A phenylalanine on one of the target's strands was the landmark of this site, touched by both a helix and a loop of the starting design, a 93-residue minibinder. The target was an archaeal RNA 2',3'-cyclic phosphodiesterase, or possibly one domain of it. Every structure and ranking here reflects a computed view of the interface, not an experiment.

Target sequence: MRAFIALCIPEQIRKSLYAELSGLAIRCGAKPIPEQNLHITLEFLGDISEDTANTVSSLMKSFEASSFEAKLGPVSTFGNKSSVAFVGLEKGAEDAASIQERLHSGLLNVTELLDIDKRVFVPHVSIARGQSKSLNKMAELSSKCWKGSELFIVNRMEFKKSILGKSSAAYETIFEKELL

Starting binder sequence: NEEEEGLTGYERFELEAFRQVEEMVRQGKSAEEILAFLDALSAGEHPLPQAMYDAVADSKETGDPEKLKAKLREAREAVREEWRRAREERAAQ

Here is the predicted structure of the unmutated complex.
Amino acid sequence: MRAFIALCIPEQIRKSLYAELSGLAIRCGAKPIPEQNLHITLEFLGDISEDTANTVSSLMKSFEASSFEAKLGPVSTFGNKSSVAFVGLEKGAEDAASIQERLHSGLLNVTELLDIDKRVFVPHVSIARGQSKSLNKMAELSSKCWKGSELFIVNRMEFKKSILGKSSAAYETIFEKELL
Amino acid sequence: NEEEEGLTGYERFELEAFRQVEEMVRQGKSAEEILAFLDALSAGEHPLPQAMYDAVADSKETGDPEKLKAKLREAREAVREEWRRAREERAAQ
């Protein structure tokens, strides 16, 4: 199963992101990420067995982290590294990074599938997918309709699998956890 | 497999995506079919390399599978160089 671990974004923030940016994405030639799929990825697990998924769920059951206050920032792109437009965490980035670091360390102790990925963790929400010219145009024009989110609380974490459709994915929650 | 040696989960995912796209090109799939595959594969999980997306999207204008193959080889090599640099940075820490 293709799986990942994410911090959840409250419904009102997901609705605001999608309402403000999906039309712009389409007009720029990009494909918006569906509202229900908006999240902050903590760890990409790739293709894992059910046994590995059970191990990850057990790790998450005992994992403890605090809720934190967050705010989404402006639209940007990763340049050549990735085929998305995203918004970063203007507030809460260090809290998200601390949770990710502890989660990653815990995962390395209980599974061999996570070869150490030491890329710098940049907490973000992917909002659209496309070719570079479309994403750059979207980022450029977005300042006219998106100034960032209101403050919100990150209080949930989910372990999810992707179910691939013809041109999209749906997510199924394997395990969920409220933050303290 | 030497190409997979020392890769992280993200890097293996990117490698597998290149292999699948290259196979779809060999099968004569259209750029639209390949983009739909890429959109489904990467939706909400891990973003795919920009150079791969751009190579496939640009091929809609030319319709030239040999030019697309060449662009995909370039994109794959650029991404492999990024993997090498990341490995070197990890070893230096």
């Amino acid at each position: 199963m293709r799986a990942f671990i994410a911090l959840c974004i409250p419904e009102q923030i997901r609705k605001s992101l999608y309402a403000e940016l999906s039309g712009l994405a389409i007009r720029c030639g990009a494909k918006p990420i569906p509202e229900q799929n908006l999240h902050i990825t903590l760890e990409f697990l790739g293709d894992i067995s059910e046994d590995t998924a059970n191990t990850v769920s057990s790790l998450m059951k005992s994992f403890e982290a605090s809720s934190f206050e967050a705010k989404l920032g402006p639209v940007s792109t990763f340049g050549n590294k990735s085929s998305v437009a995203f918004v970063g965490l203007e507030k809460g980035a260090e809290d998200a990074a601390s949770i990710q670091e502890r989660l990653h360390s815990g995962l390395l102790n209980v599974t061999e599938l996570l070869d150490i990925d030491k890329r710098v963790f940049v907490p973000h929400v992917s909002i659209a997918r496309g070719q570079s010219k479309s994403l750059n145009k979207m980022a450029e024009l977005s300042s006219k309709c998106w100034k960032g989110s209101e403050l919100f609380i990150v209080n949930r974490m989910e372990f999810k699998k992707s179910i691939l459709g013809k041109s999209s994915a749906a997510y199924e929650t394997i395990f969920e956890k409220e933050l303290l | 497999n030497e190409e997979e040696e020392g890769l992280t989960g993200y890097e293996r995912f990117e490698l597998e995506a290149f292999r699948q796209v290259e196979e779809m090109v060999r099968q004569g799939k259209s750029a639209e079919e390949i983009l739909a595959f890429l959109d489904a594969l990467s939706a909400g999980e891990h973003p795919l390399p920009q150079a791969m997306y751009d190579a496939v999207a640009d091929s809609k204008e030319t319709g030239d599978p040999e030019k697309l193959k060449a662009k995909l080889r370039e994109a794959r090599e650029a991404v492999r160089e990024e993997w090498r640099r990341a490995r070197e940075e990890r070893a230096a820490q």

## Round 1: G44Y/E45S

G44Y/E45S ranked far worse than the starting design, which remained the baseline. In a binder loop, Gly44 had grazed the target, while Glu45 lay against target Phe4 and hydrogen-bonded to Ser162. The variant could not be placed reliably, and the effects of the two mutations could not be separated.

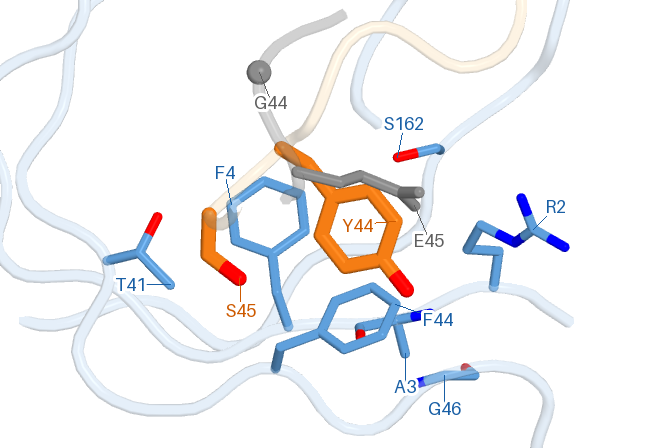
G44Y/E45S laid onto the earlier pose, with old side chains gray, new ones orange and target residues, including Phe4, Thr41 and Ser162, blue. Dashes in these pictures mark polar contacts in a single prediction; the text counts only contacts that most of the models share.

## Round 2: Y53F

Y53F also ranked far worse. Tyr53, on binder helix 3, had rested against target Ser83, Arg129 and Gly130. Removing just its hydroxyl left no dependable pose, suggesting that the polar tip mattered, although no hydrogen bond had been evident.

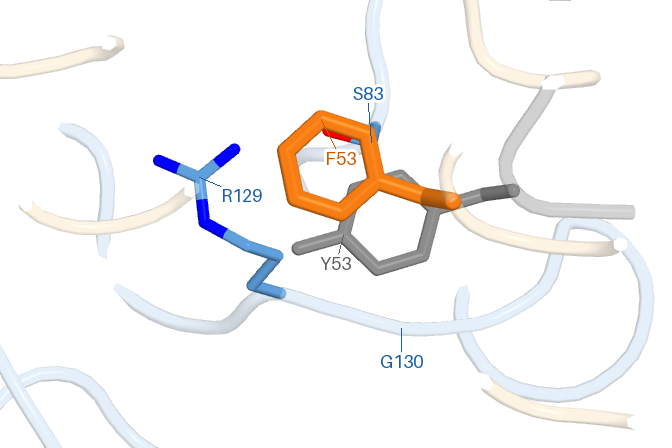
Y53F beside target Ser83, Arg129 and Gly130.

## Round 3: A40Q/A57L

With A40Q/A57L, the design ranked far worse. Ala40 on binder helix 2 had touched target Ser168, and Ala57 on helix 3 had touched target Gln131. Enlarging both left the binder's placement uncertain, and either could have been responsible.

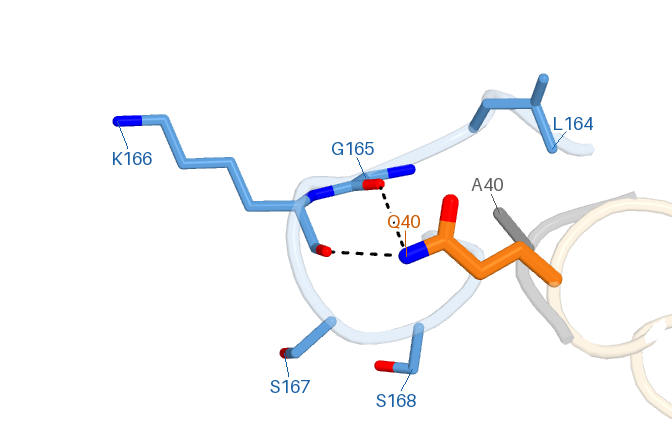
A40Q beside target residues Leu164 through Ser168.

## Round 4: Y10S/K71Q

Y10S/K71Q ranked better and became the baseline. Tyr10 on binder helix 1 had leaned on target Phe44, the landmark residue, along with Asp117 and Arg119, whereas serine only brushed Arg119. Binder position 71, on helix 4, had no lasting target contact in either form. Shedding a bulky ring may have eased the fit, but neither mutation was tested alone.

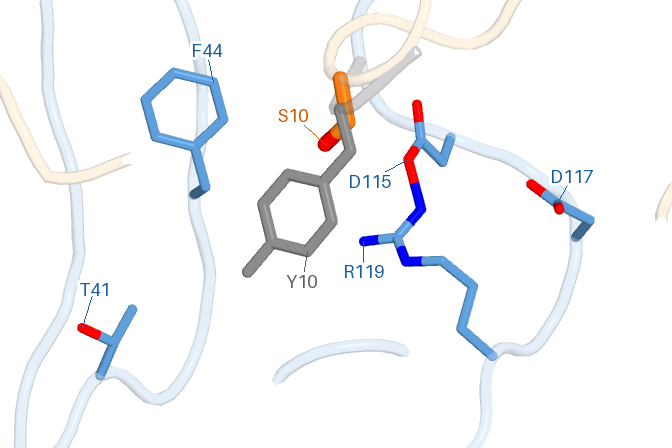
Y10S near target Phe44, Asp117 and Arg119.

## Round 5: V79N

V79N ranked worse than the new baseline. Neither side chain at this helix 4 position steadily engaged the target, so contacts offered no explanation. Replacing a hydrophobic residue with asparagine, a poor helix former, may have unsettled the binder's own fold.

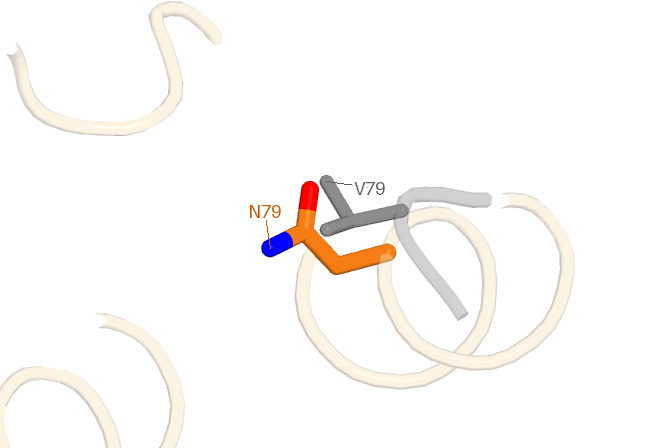
V79N, with no target residue near enough to draw.

## Round 6: G44F

G44F ranked about the same and was not kept. Where the loop glycine had only skimmed the surface, phenylalanine packed against target Arg2, Ser162, Leu164 and Tyr171. Binder Leu41 also reached target Leu164, but binder Asp58 lost its hydrogen bond to target Gln131, perhaps offsetting the added packing.

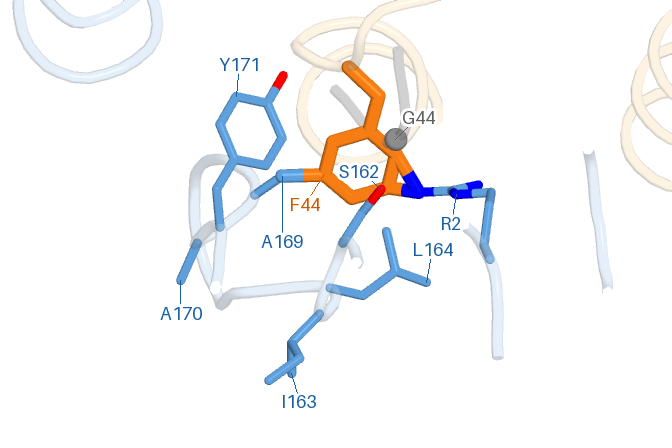
G44F among target Arg2, Ser162, Leu164 and Tyr171.

## Round 7: E45W

The E45W variant ranked worse. In this baseline, the loop glutamate had hydrogen-bonded to target His39 and Thr41. Tryptophan instead bonded to target Ser162 and, through its backbone, Tyr171, while spreading across Arg2, Phe4 and Phe44. Binder Ser42 lost a backbone bond to target Arg129. Broader packing apparently did not repay the loss of the carboxylate.

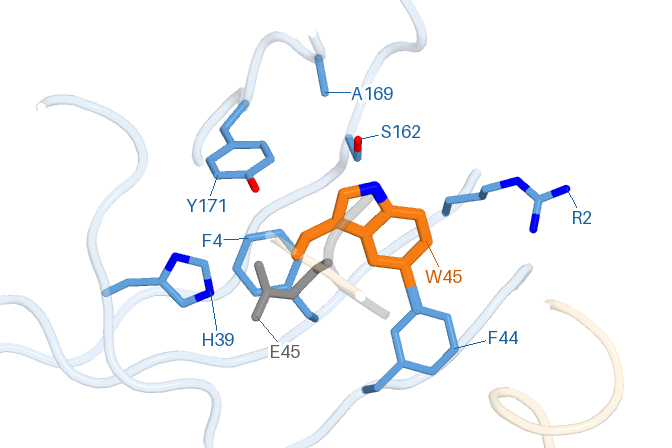
E45W among target Phe4, His39, Phe44, Ser162 and Tyr171.

## Round 8: A40R

A40R ranked far better and joined Y10S/K71Q in the baseline. The helix 2 alanine had contacted only target Ser167. Arginine stretched along target Leu164, Lys166 and Ser167 and hydrogen-bonded to the backbone of Gly165, while its own backbone paired with that of Ala169.

Neighboring binder backbone engaged as well, Asp39 with target Arg129 and Ala169, and Leu41 with target Arg2, although binder Ser42 lost its bond to Arg129. A long side chain ending in hydrogen-bond donors probably suited the exposed backbone of this target loop; arginine formed no salt bridge there.

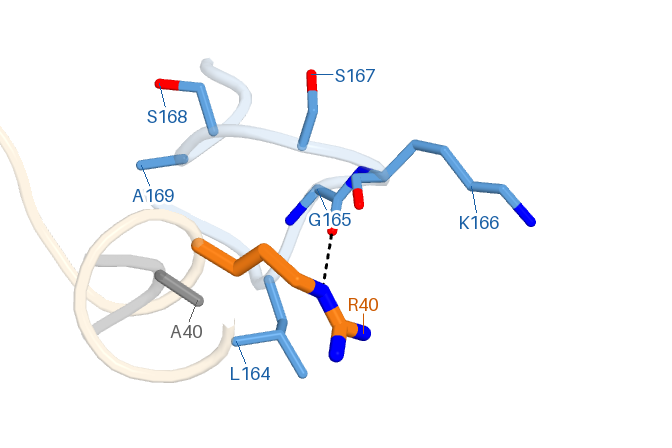
A40R alongside target residues Leu164 through Ala169.

## Round 9: A51E

A51E left the ranking essentially unchanged and was set aside. The helix 3 alanine had made no persistent contact, and glutamate only grazed target Asn80, consistent with a position on the rim of the interface.

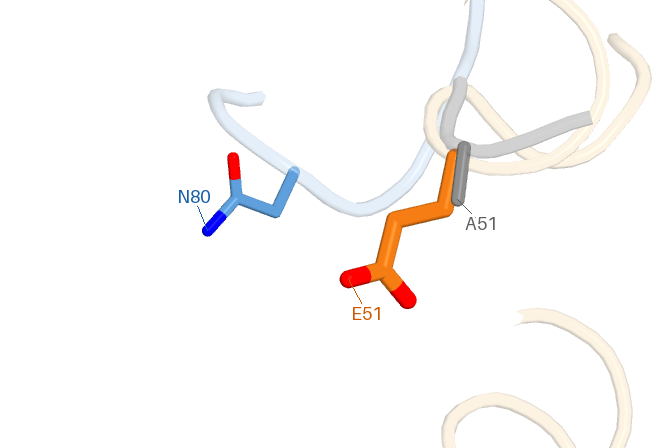
A51E near target Asn80.

## Round 10: A43L/E82D

A43L/E82D ranked level with the baseline, which stood. In the binder loop, leucine replaced alanine's faint contacts with packing against target Asn37, Ala169 and Tyr171, plus a backbone hydrogen bond to Tyr171. On helix 4, the shorter Asp82 gave up a glancing contact with target Lys81. Binder Asp39 lost its salt bridge to target Lys31 and its packing against Arg129, and binder Phe37 left target Leu164, so gains and losses may have canceled.

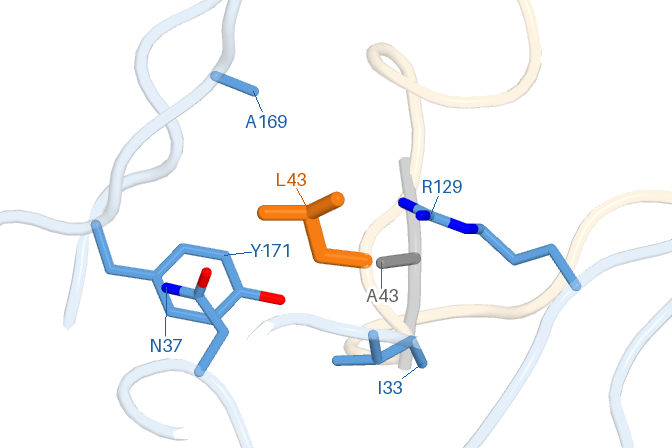
A43L near target Asn37, Ala169 and Tyr171.

## Round 11: F13E

F13E ranked far worse. The helix 1 phenylalanine had lain against target Arg2 and Phe44. Glutamate formed a salt bridge with Arg2 but lost the Phe44 contact, and the binder shifted. Despite new contacts from its His46 and Gln50, packing elsewhere against target Asp115, Arg129 and Leu164 fell away. A charge pair seemed a poor substitute for the aromatic ring.

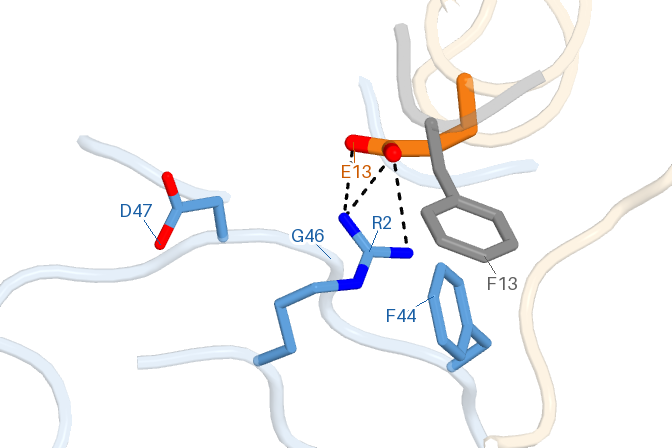
F13E beside target Arg2 and Phe44.

## Round 12: E45L

With E45L, the design ranked far worse. Here the loop glutamate had hydrogen-bonded to target Ser162 and Tyr171. Leucine preserved the packing and added target Arg2, but could bond to Tyr171 only through its backbone. Binder Phe37 and Arg40 also slipped off target Leu164. As with tryptophan, hydrophobic surface appeared unable to replace glutamate's polar interactions.

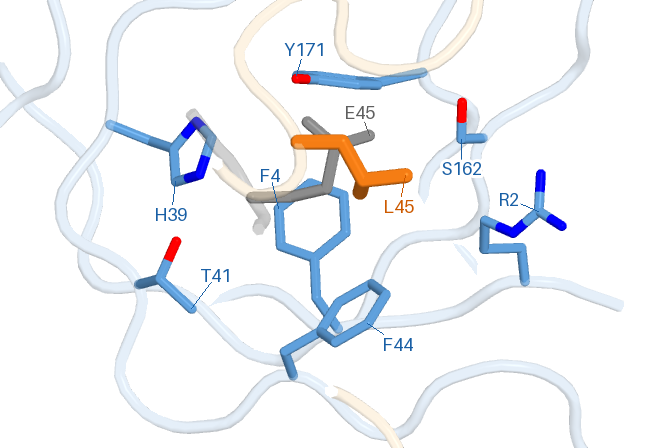
E45L among target Arg2, Phe4, Phe44, Ser162 and Tyr171.

## Round 13: D54T

D54T ranked far worse than the baseline. Asp54 on binder helix 3 had sat against target Gln131 and hydrogen-bonded to both the backbone and side chain of Ser132. Threonine merely brushed Gln131. Binder Gln50 picked up a bond to Ser132, but the uncharged, branched threonine probably could not reproduce the carboxylate's hold on that helix end.

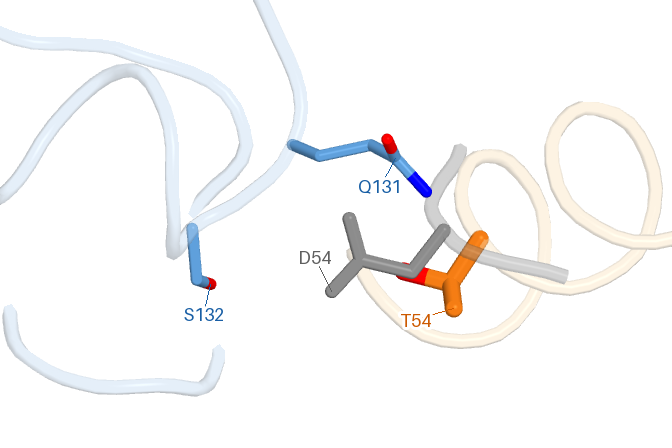
D54T beside target Gln131 and Ser132.

## Round 14: Y53W/A57M

The pair Y53W/A57M ranked far worse. Both original helix 3 residues had touched target Gln131, and the tyrosine also met target Ser83 and Gly130. No trustworthy pose emerged with the larger side chains. Crowding was plausible, though it could not be assigned to either mutation.

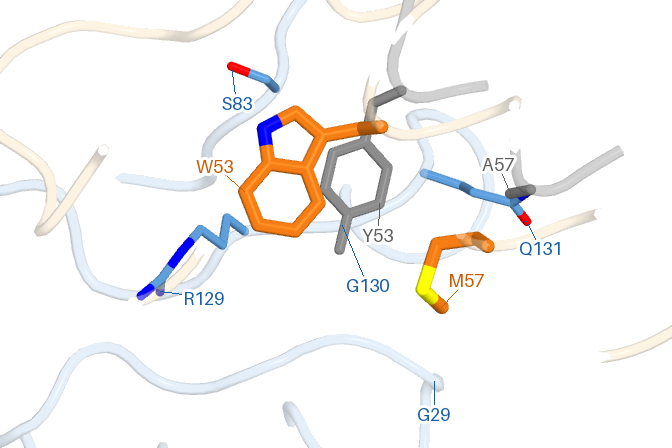
Y53W/A57M near target Ser83, Arg129, Gly130 and Gln131.

## Round 15: R90E

R90E ranked far worse. Arg90 on binder helix 4 had rested against target Lys118, and reversing its charge left the docking unresolved. That contact did not explain the result, since glutamate might have been expected to suit a neighboring lysine.

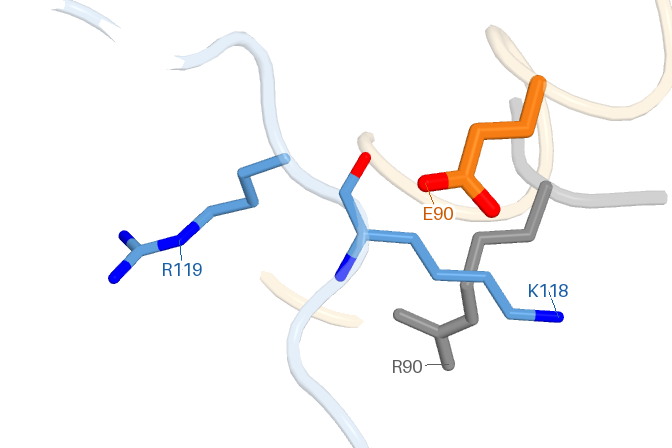
R90E laid onto the earlier pose, near target Lys118 and Arg119.

## Round 16: G9T

G9T ranked about even with the baseline and was not adopted. On helix 1, threonine turned glycine's light contacts into packing against target Leu45 and a backbone-to-backbone bond with Asp115. Binder Thr8 lost its contact with that aspartate, and binder Asp39 and Gln50 lost backbone bonds, possibly balancing the gain.

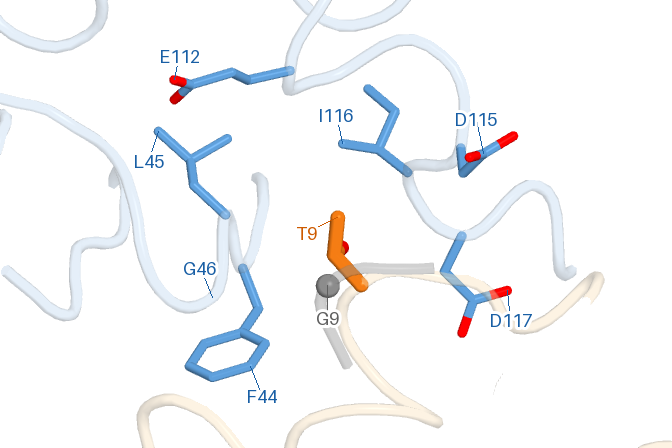
G9T near target Phe44, Leu45, Gly46 and Asp115.

## The final design and the target's preferences

The best design carried Y10S/A40R/K71Q and ranked far better than the start, with a confidently predicted interface. In it, binder Ser10 hydrogen-bonded to target Asp117.

Final binder sequence: NEEEEGLTGSERFELEAFRQVEEMVRQGKSAEEILAFLDRLSAGEHPLPQAMYDAVADSKETGDPEKLKAQLREAREAVREEWRRAREERAAQ

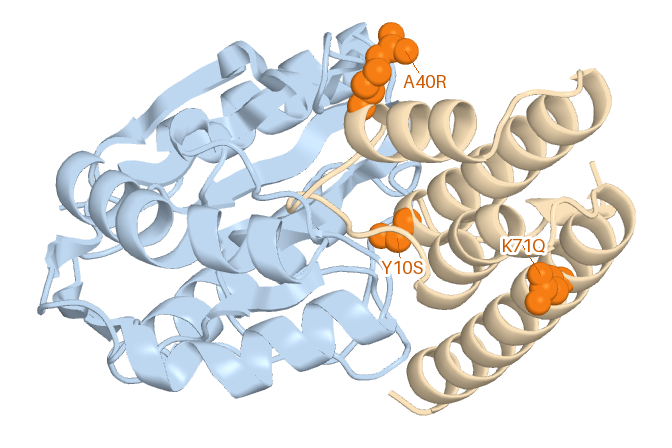
The whole final complex, with the target pale blue, the binder pale orange and the Y10S/A40R/K71Q side chains as orange spheres.

The predictions favored a long hydrogen-bond donor, arginine, at binder position 40 along the target's Leu164 to Ala169 stretch, and an aromatic ring at binder position 13 against target Arg2 and Phe44. They favored carboxylates at binder position 45, facing target Ser162 and Tyr171, and at 54, facing target Ser132. Binder Tyr53 fared best with its hydroxyl intact, and binder Val79 and Arg90 were preferred for less clear reasons.

Larger side chains at binder positions 9, 43, 44 and 51 brought no net gain in the variants tried, and binder Ala57 was enlarged only in pairs that ranked far worse. Above all, the predictions argued against trading the carboxylates at 45 and 54 for uncharged side chains, removing the hydroxyl at 53, or exchanging the ring at 13 for a charge.